# Fitting a nanobody to an anti-sigma factor antagonist

How does a binder cover an oily patch that has charges of both signs beside it? Nonpolar side chains favor burial, while charged ones need water or a polar partner. That was the problem at this site on an anti-sigma factor antagonist from Bacteroidota, formed by a helix, a strand and nearby loops. All structures and binding outcomes here were computed, not measured in an assay.

Target: MDVEKENFSDVMVLTLVAKDANLSRSDIFKEYVFEEIESGESNIVISFENVEYLDSSFLGALVAILKKLTPIGGKLVLVELNNDIQNLFELTRLDKIFIIRNSVDSAYIEFKK

Starting nanobody: DVQLQASGGGSVQAGGSLRLSCVASQNIFAGGEFGWYRQVPGSQRERVALIIADEIFYAGSVEGRFTISRDNAKNSIYLQMNNLKPEDSAVYYCRADRGPTYWGQGTQVTVSS

The two are predicted to dock like this:
């Protein structure tokens, strides 16, 4: 499990530790987040500050997480994407369905009630 | 070259109060993202109270006991800490993010049972 967790203001922040977010990590990460959602977490930030590379398998995991949150009124915000990852979201049009912010702190506004 | 100076820490018995101050060398708290963090030796620095786009956010462990405020005429932010617990013992840091990130030097808070 390559994830650091912080809770603040009813938001769970998950920081990916590995620089590769790829096929070998995507299912493990998805299942970890699903367990957190099932335990009651509904407001989630995922930080990519350490991530240099991300592939389509991991994008699929992110979509699955978003789909699990939607029925329970949860929100997912992605932060600190590098330029290559931002370009991948744009090429796949996933920048249109995910909330993307520059920093963890700027993401908290998305959860204000 | 913005400088942040944190002060107001000290030793207090459980149930007591302290007020922390953070003074900036420039008018930095009129906008952006800023607030208070704390760190216990051996642990990650954690968020305590933040102001982000004029909205206020607290860690769940301090909500109802701590109050963040600002005084832009004095280039200052404050943290009023009431009903202090031994678990609140830490070095408290102020932080401001205006693109560059600025940190204060920290002020020690020690709460005895």
């Amino acid at each position: 499990m390559d994830v650091e967790k912080e809770n603040f203001s009813d938001v769970m922040v998950l920081t990916l530790v590995a620089k590769d977010a790829n096929l070998s990590r995507s299912d493990i990460f998805k299942e970890y987040v699903f367990e957190e959602i099932e335990s009651g977490e509904s407001n989630i930030v995922i930080s990519f500050e350490n991530v240099e590379y991300l592939d389509s398998s991991f994008l699929g995991a992110l979509v699955a997480i978003l789909k699990k949150l939607t029925p329970i009124g949860g929100k997912l915000v992605l932060v600190e994407l590098n330029n290559d990852i931002q370009n991948l979201f744009e090429l796949t049009r996933l920048d249109k369905i995910f909330i993307i912010r520059n920093s963890v702190d700027s993401a908290y506004i998305e959860f204000k009630k | 070259d913005v400088q942040l100076q944190a002060s107001g820490g000290g030793s207090v018995q459980a149930g007591g109060s302290l007020r922390l101050s953070c003074v900036a060398s420039q008018n930095i708290f009129a906008g952006g993202e800023f607030g208070w963090y704390r760190q216990v030796p051996g642990s990650q620095r954690e968020r305590v109270a933040l102001i982000i786009a004029d909205e206020i956010f607290y860690a769940g462990s301090v909500e109802g006991r701590f109050t963040i405020s600002r005084d832009n005429a004095k280039n200052s932010i404050y943290l009023q800490m009431n009903n202090l617990k031994p678990e609140d013992s830490a070095v408290y840091y102020c932080r401001a993010d205006r693109g560059p990130t600025y940190w204060g030097q920290g002020t020690q808070v020690t709460v005895s049972s």

Numbering runs sequentially along each chain, not by an antibody scheme. A script made each mutant by swapping nanobody residues in the reference, the best design so far. Residues belong to the nanobody unless marked as the target's.

## 1. L50S/I52V

On this prediction, L50S/I52V would weaken binding. In CDR2, L50 had rested against target F8, and I52 against target D105, Y108 and I109. The mutant could not be placed reliably, perhaps because both swaps removed nonpolar surface.

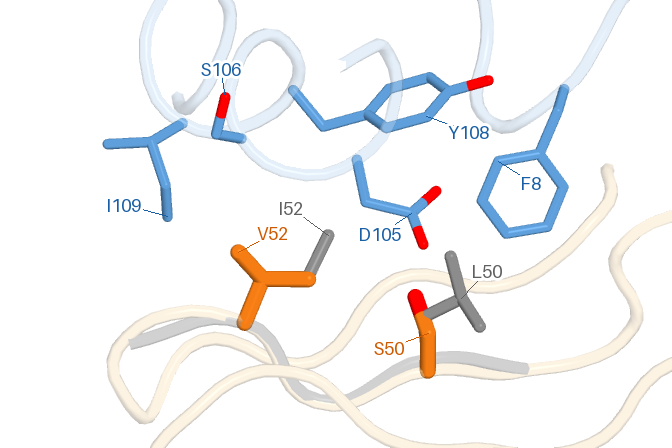
L50S/I52V laid onto the earlier pose, with old side chains gray, new ones orange, and target F8, D105, Y108 and I109 blue. Throughout, dashed lines are the polar contacts of just the one model drawn; the text goes by what most predictions agree on, which may be fewer bonds.

## 2. F57A

With F57A, predicted binding appeared diminished. The F57 ring in CDR2 had spanned target F8, S9, Y108, I109 and K112. A methyl group probably could not fill that space, and no clear binding arrangement emerged.

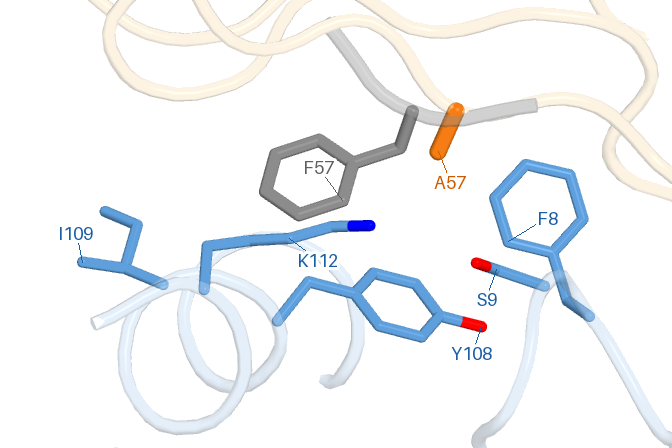
F57A beside target F8, S9, Y108, I109 and K112.

## 3. A53L/F57I

The A53L/F57I mutant was predicted to bind less tightly than the reference. It enlarged a small residue touching target I109 and replaced the flat ring with a branched chain. Its placement was uncertain, and either swap could have been responsible.

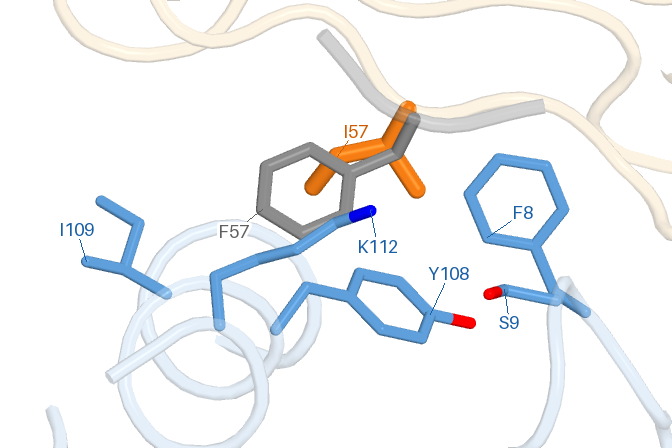
F57I with target F8, Y108 and I109.

## 4. F57M/Y58T

F57M/Y58T seemed to hurt modelled binding. Y58 had formed a backbone-to-backbone hydrogen bond with target S9, which threonine could in principle keep. That cast suspicion on the lost F57 ring, though there was no dependable structure to check.

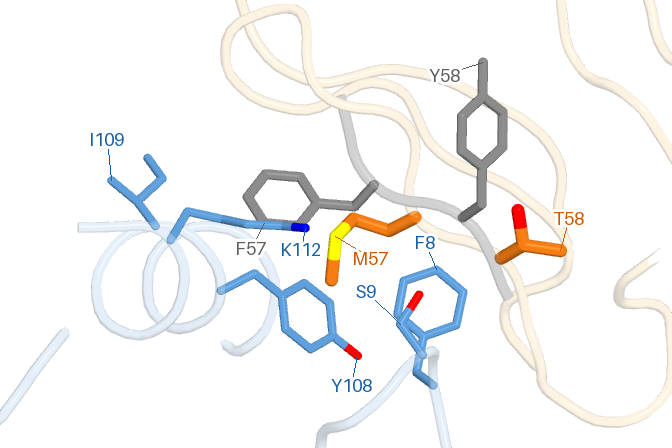
F57M/Y58T near target F8, S9 and Y108.

## 5. E33N

Predicted binding rose with E33N. In CDR1, E33 had pressed against target D105 and S106, putting two negative charges close together. Neutral asparagine only grazed target D105, so relief of repulsion plausibly outweighed the lost packing. This mutant became the reference.

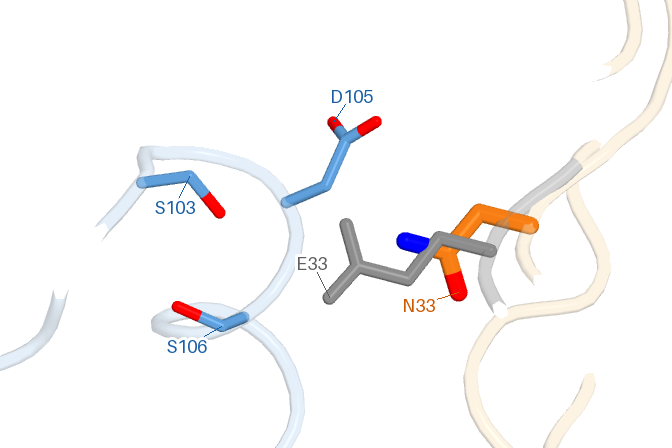
E33N beside target S103, D105 and S106.

## 6. F57G

By the calculation, F57G would make binding weaker. Glycine kept only faint contact with target F8, S9 and Y108, while E55 lost its packing against target I109 and A59 against target F8. The ring may have helped seat its neighbors too.

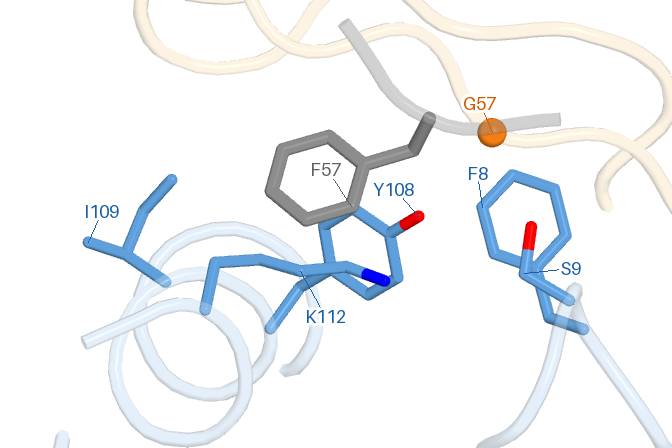
F57G with target F8, S9 and Y108.

## 7. E55D/R95D

With E55D/R95D, computed binding appeared greatly diminished. E55 had lain against target I109 and K112, and R95 in CDR3 had formed a salt bridge with target D105. Reversing that charge probably turned attraction into repulsion, but the swaps were not separated and the complex was poorly defined.

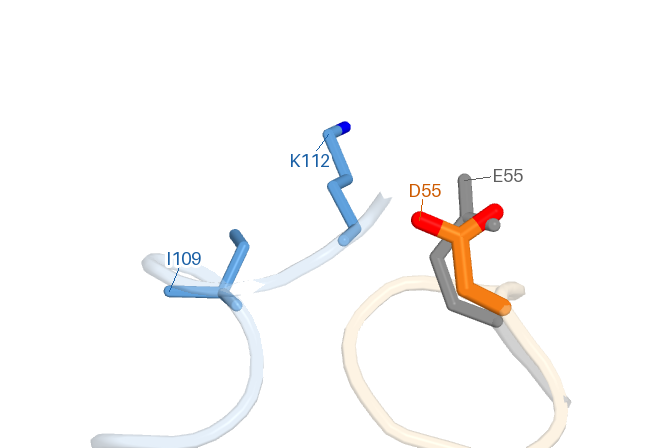
E55D beside target I109 and K112.

## 8. F57W/A59V

The F57W/A59V mutant was predicted to bind far less tightly than the reference. Both original residues had touched target F8, and both replacements were bulkier. Crowding was a plausible cause, though no trustworthy structure emerged to show it.

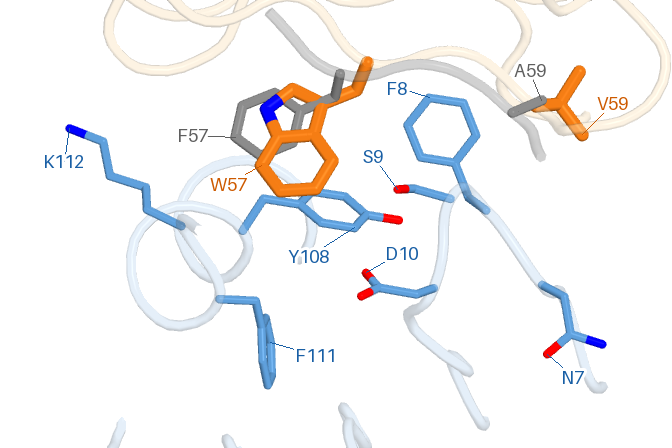
F57W/A59V among target F8, S9, Y108, F111 and K112.

## 9. I52V/A53E

I52V/A53E seemed to help predicted binding. E53 kept alanine's contact with target I109 and added a salt bridge to target R101. The smaller V52 shifted onto target S106, while L50 reached target Y108 and framework Y37 regained a hydrogen bond to target D105. Both swaps joined E33N in the reference.

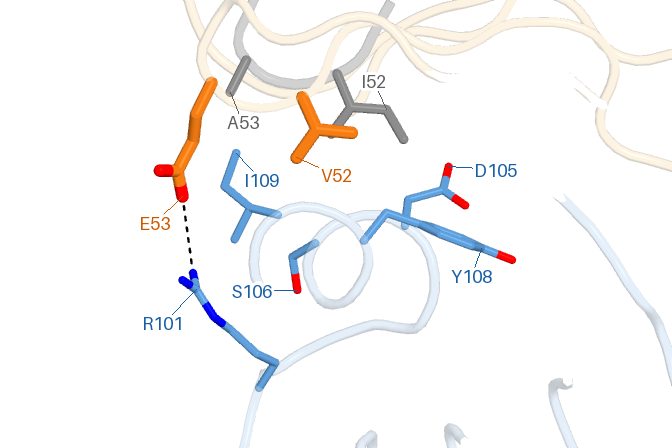
I52V/A53E with target R101, S106 and I109.

## 10. L50E/Y58H

Computed binding dropped sharply with L50E/Y58H. L50 had nestled against target F8, D105 and Y108, where glutamate would probably bury a charge beside another acid. The mutant had no reliable placement, leaving unknown the fate of the backbone bond from position 58 to target S9.

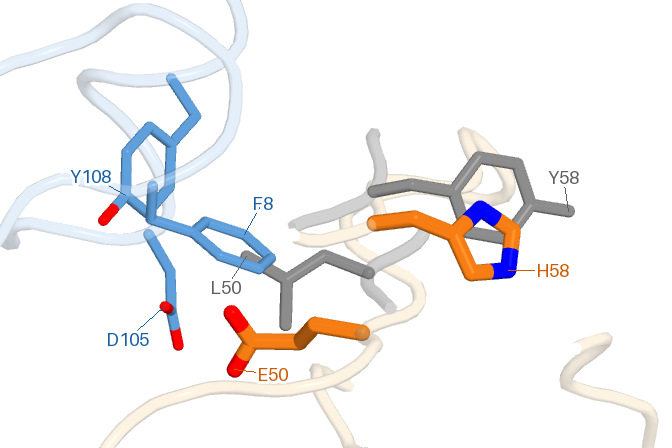
L50E/Y58H with target F8, D105 and Y108.

## 11. F57L/P100R

On this prediction, F57L/P100R would make binding much weaker. Leucine retained target F8, Y108 and K112 but lost target S9 and I109, and D97 came close to the like charge of target D105. Position 100 in CDR3 made no lasting contact either way, although replacing proline could have altered the loop.

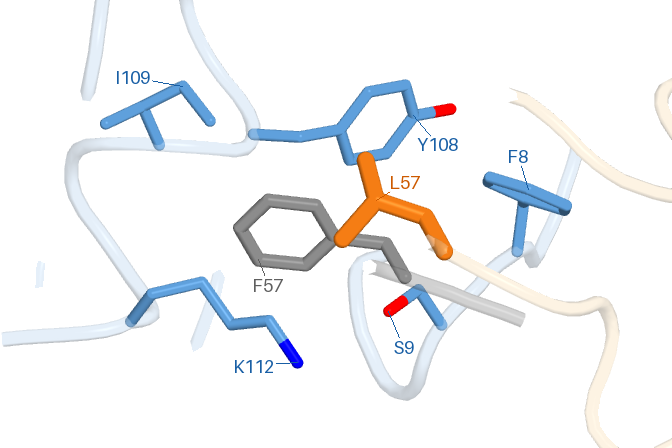
F57L beside target F8, S9, Y108, I109 and K112.

## 12. D97E/T101I

With D97E/T101I, modelled binding appeared enhanced. In CDR3, D97 had scarcely reached target S103, whereas the longer glutamate hydrogen-bonded to it, perhaps offsetting its closeness to the negative target D105. Neither T101 nor I101 held a steady contact. Both swaps were carried into the reference.

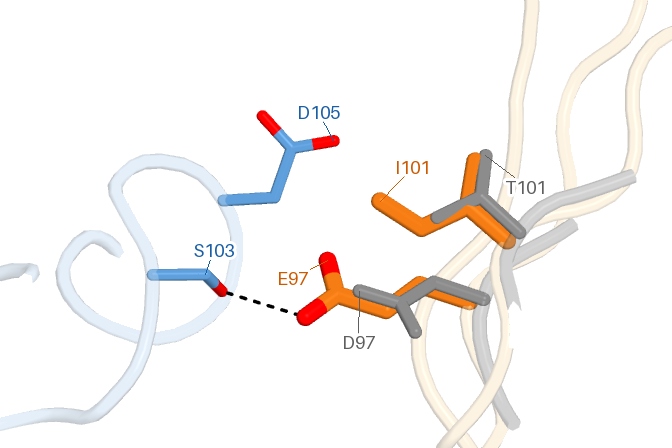
D97E/T101I with target S103 and D105.

## 13. I56L/P100N

The I56L/P100N mutant was predicted to bind about as tightly as the reference. Neither position had been steadily engaged, and L56 merely brushed target K112. F57 gained contact with target I109 while Y58 lost its backbone bond to target S9, possibly an even trade. The reference stayed unchanged.

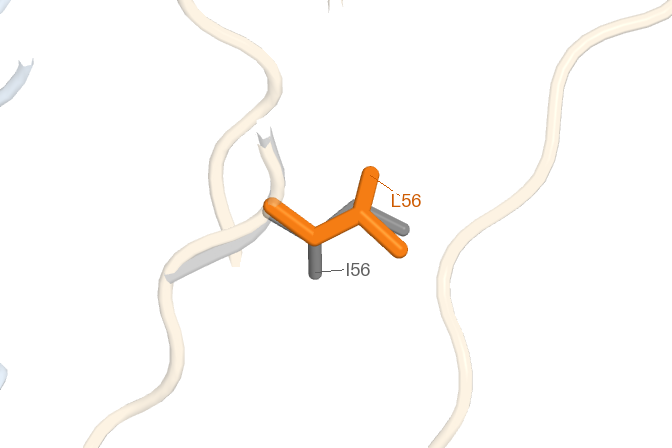
I56L, with no target residue near enough to draw.

## 14. A30E/E55D

A30E/E55D seemed to do nothing to predicted binding. Position 30 in CDR1 remained unengaged, and the shorter D55 kept target K112 but lost target I109. Packing shifted elsewhere, and the E53 salt bridge to target R101 disappeared, so the contacts did not readily explain the tie. Neither swap was kept.

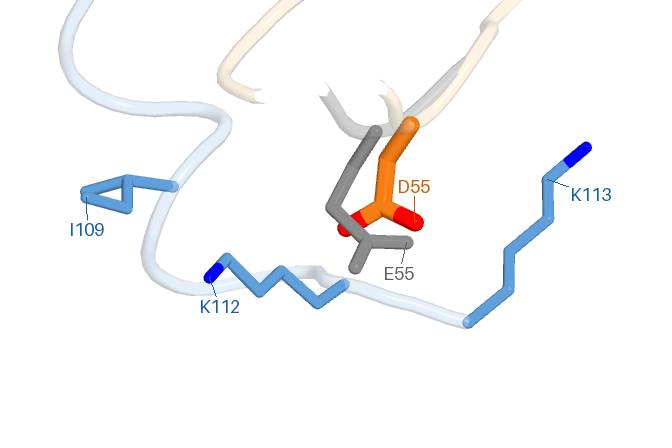
E55D near target I109, K112 and K113.

## 15. E53T

Computed binding fell with E53T. Threonine lost the salt bridge to target R101 and only skimmed target I109. This single swap suggested that glutamate's charge, reach or both mattered here.

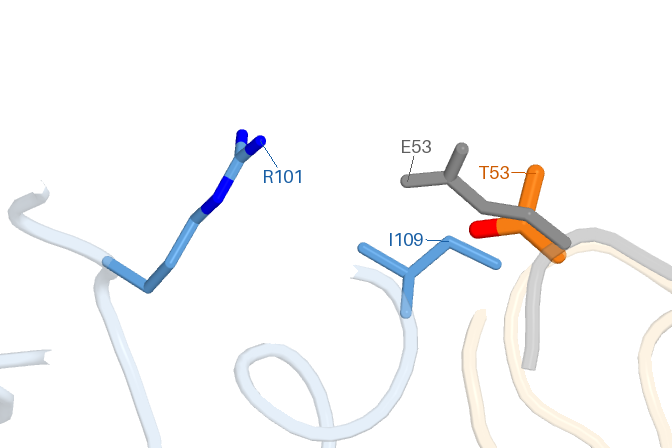
E53T beside target R101 and I109.

## 16. L50M/F57V

As modelled, L50M/F57V would weaken binding greatly. Both positions still touched target F8 but let go of target Y108, and position 57 also lost target S9. Uncovering that tyrosine from two directions may have been costly.

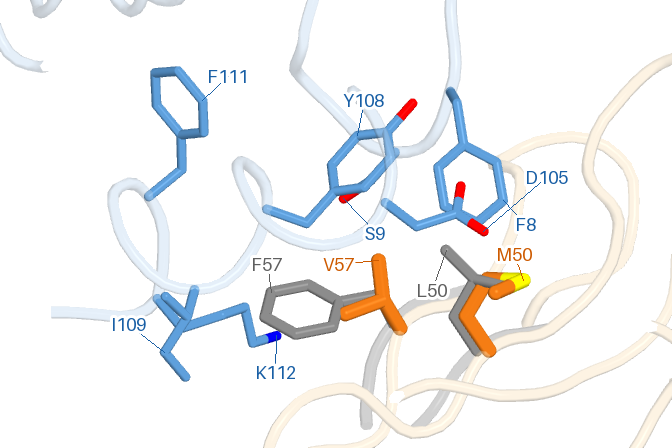
L50M/F57V with target F8, S9, D105 and Y108.

## 17. V52R

With V52R, predicted binding appeared severely diminished. Valine had fitted against target S106 and I109 on the helix. A long, charged arginine probably could not be accommodated there, and no convincing complex was found.

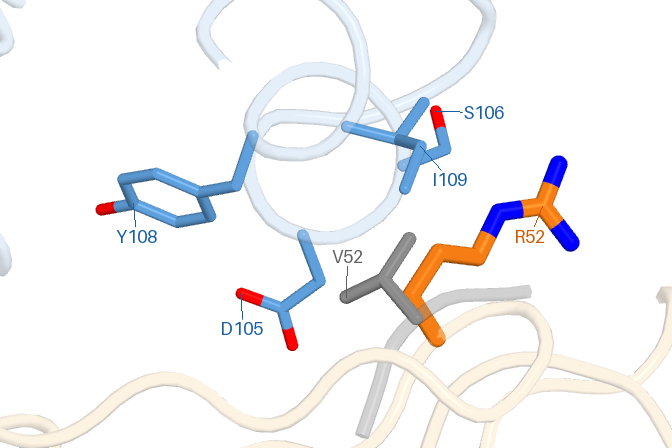
V52R near target D105, S106, Y108 and I109.

## 18. F34V/E97L

The F34V/E97L mutant was expected to bind much less tightly than the reference. Leucine's side chain could not hydrogen-bond to target S103 and hardly met it. Position 34 in CDR1 had no stable target contact before or after, but shrinking it might have disturbed the nanobody's own packing.

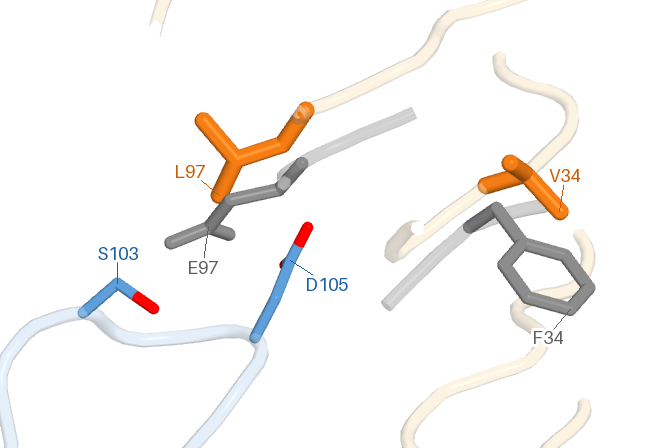
F34V/E97L with target S103 and D105.

## What this target wants

The best design was mutant 12, carrying E33N/I52V/A53E/D97E/T101I. It had a confidently modelled interface and was predicted to bind far better than the start.

Final nanobody: DVQLQASGGGSVQAGGSLRLSCVASQNIFAGGNFGWYRQVPGSQRERVALIVEDEIFYAGSVEGRFTISRDNAKNSIYLQMNNLKPEDSAVYYCRAERGPIYWGQGTQVTVSS

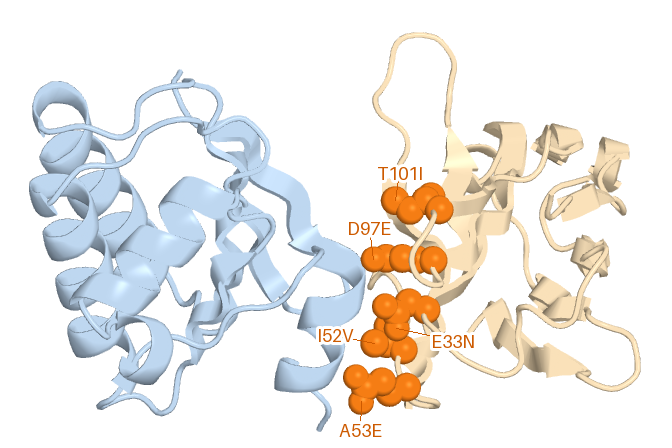
The final complex, with the target pale blue, the nanobody pale orange and side chains changed from the start as orange spheres.

The predictions favored a nonpolar center, with L50 and F57 covering target F8 and Y108 and a small A59 alongside. Every mutant lacking F57 fared worse, although only alanine and glycine were tried alone. Position 52 suited a compact hydrophobic side chain against the target helix.

Around that center, they favored matched polar partners. Framework R47 formed salt bridges with target E6 and D105, and R95 and Y37 also engaged that aspartate, though R47 and Y37 were never varied. Glutamate suited position 53, facing target R101, and position 97, reaching target S103. Neutral asparagine was preferred to glutamate at 33, and the Y58 backbone bonded to target S9.

The predictions argued against shrinking F57, placing arginine at 52 or giving up E53 for threonine. On the less direct evidence of paired swaps, they also discouraged acids at 50 or 95, extra bulk at 57 and 59, and leucine at 97.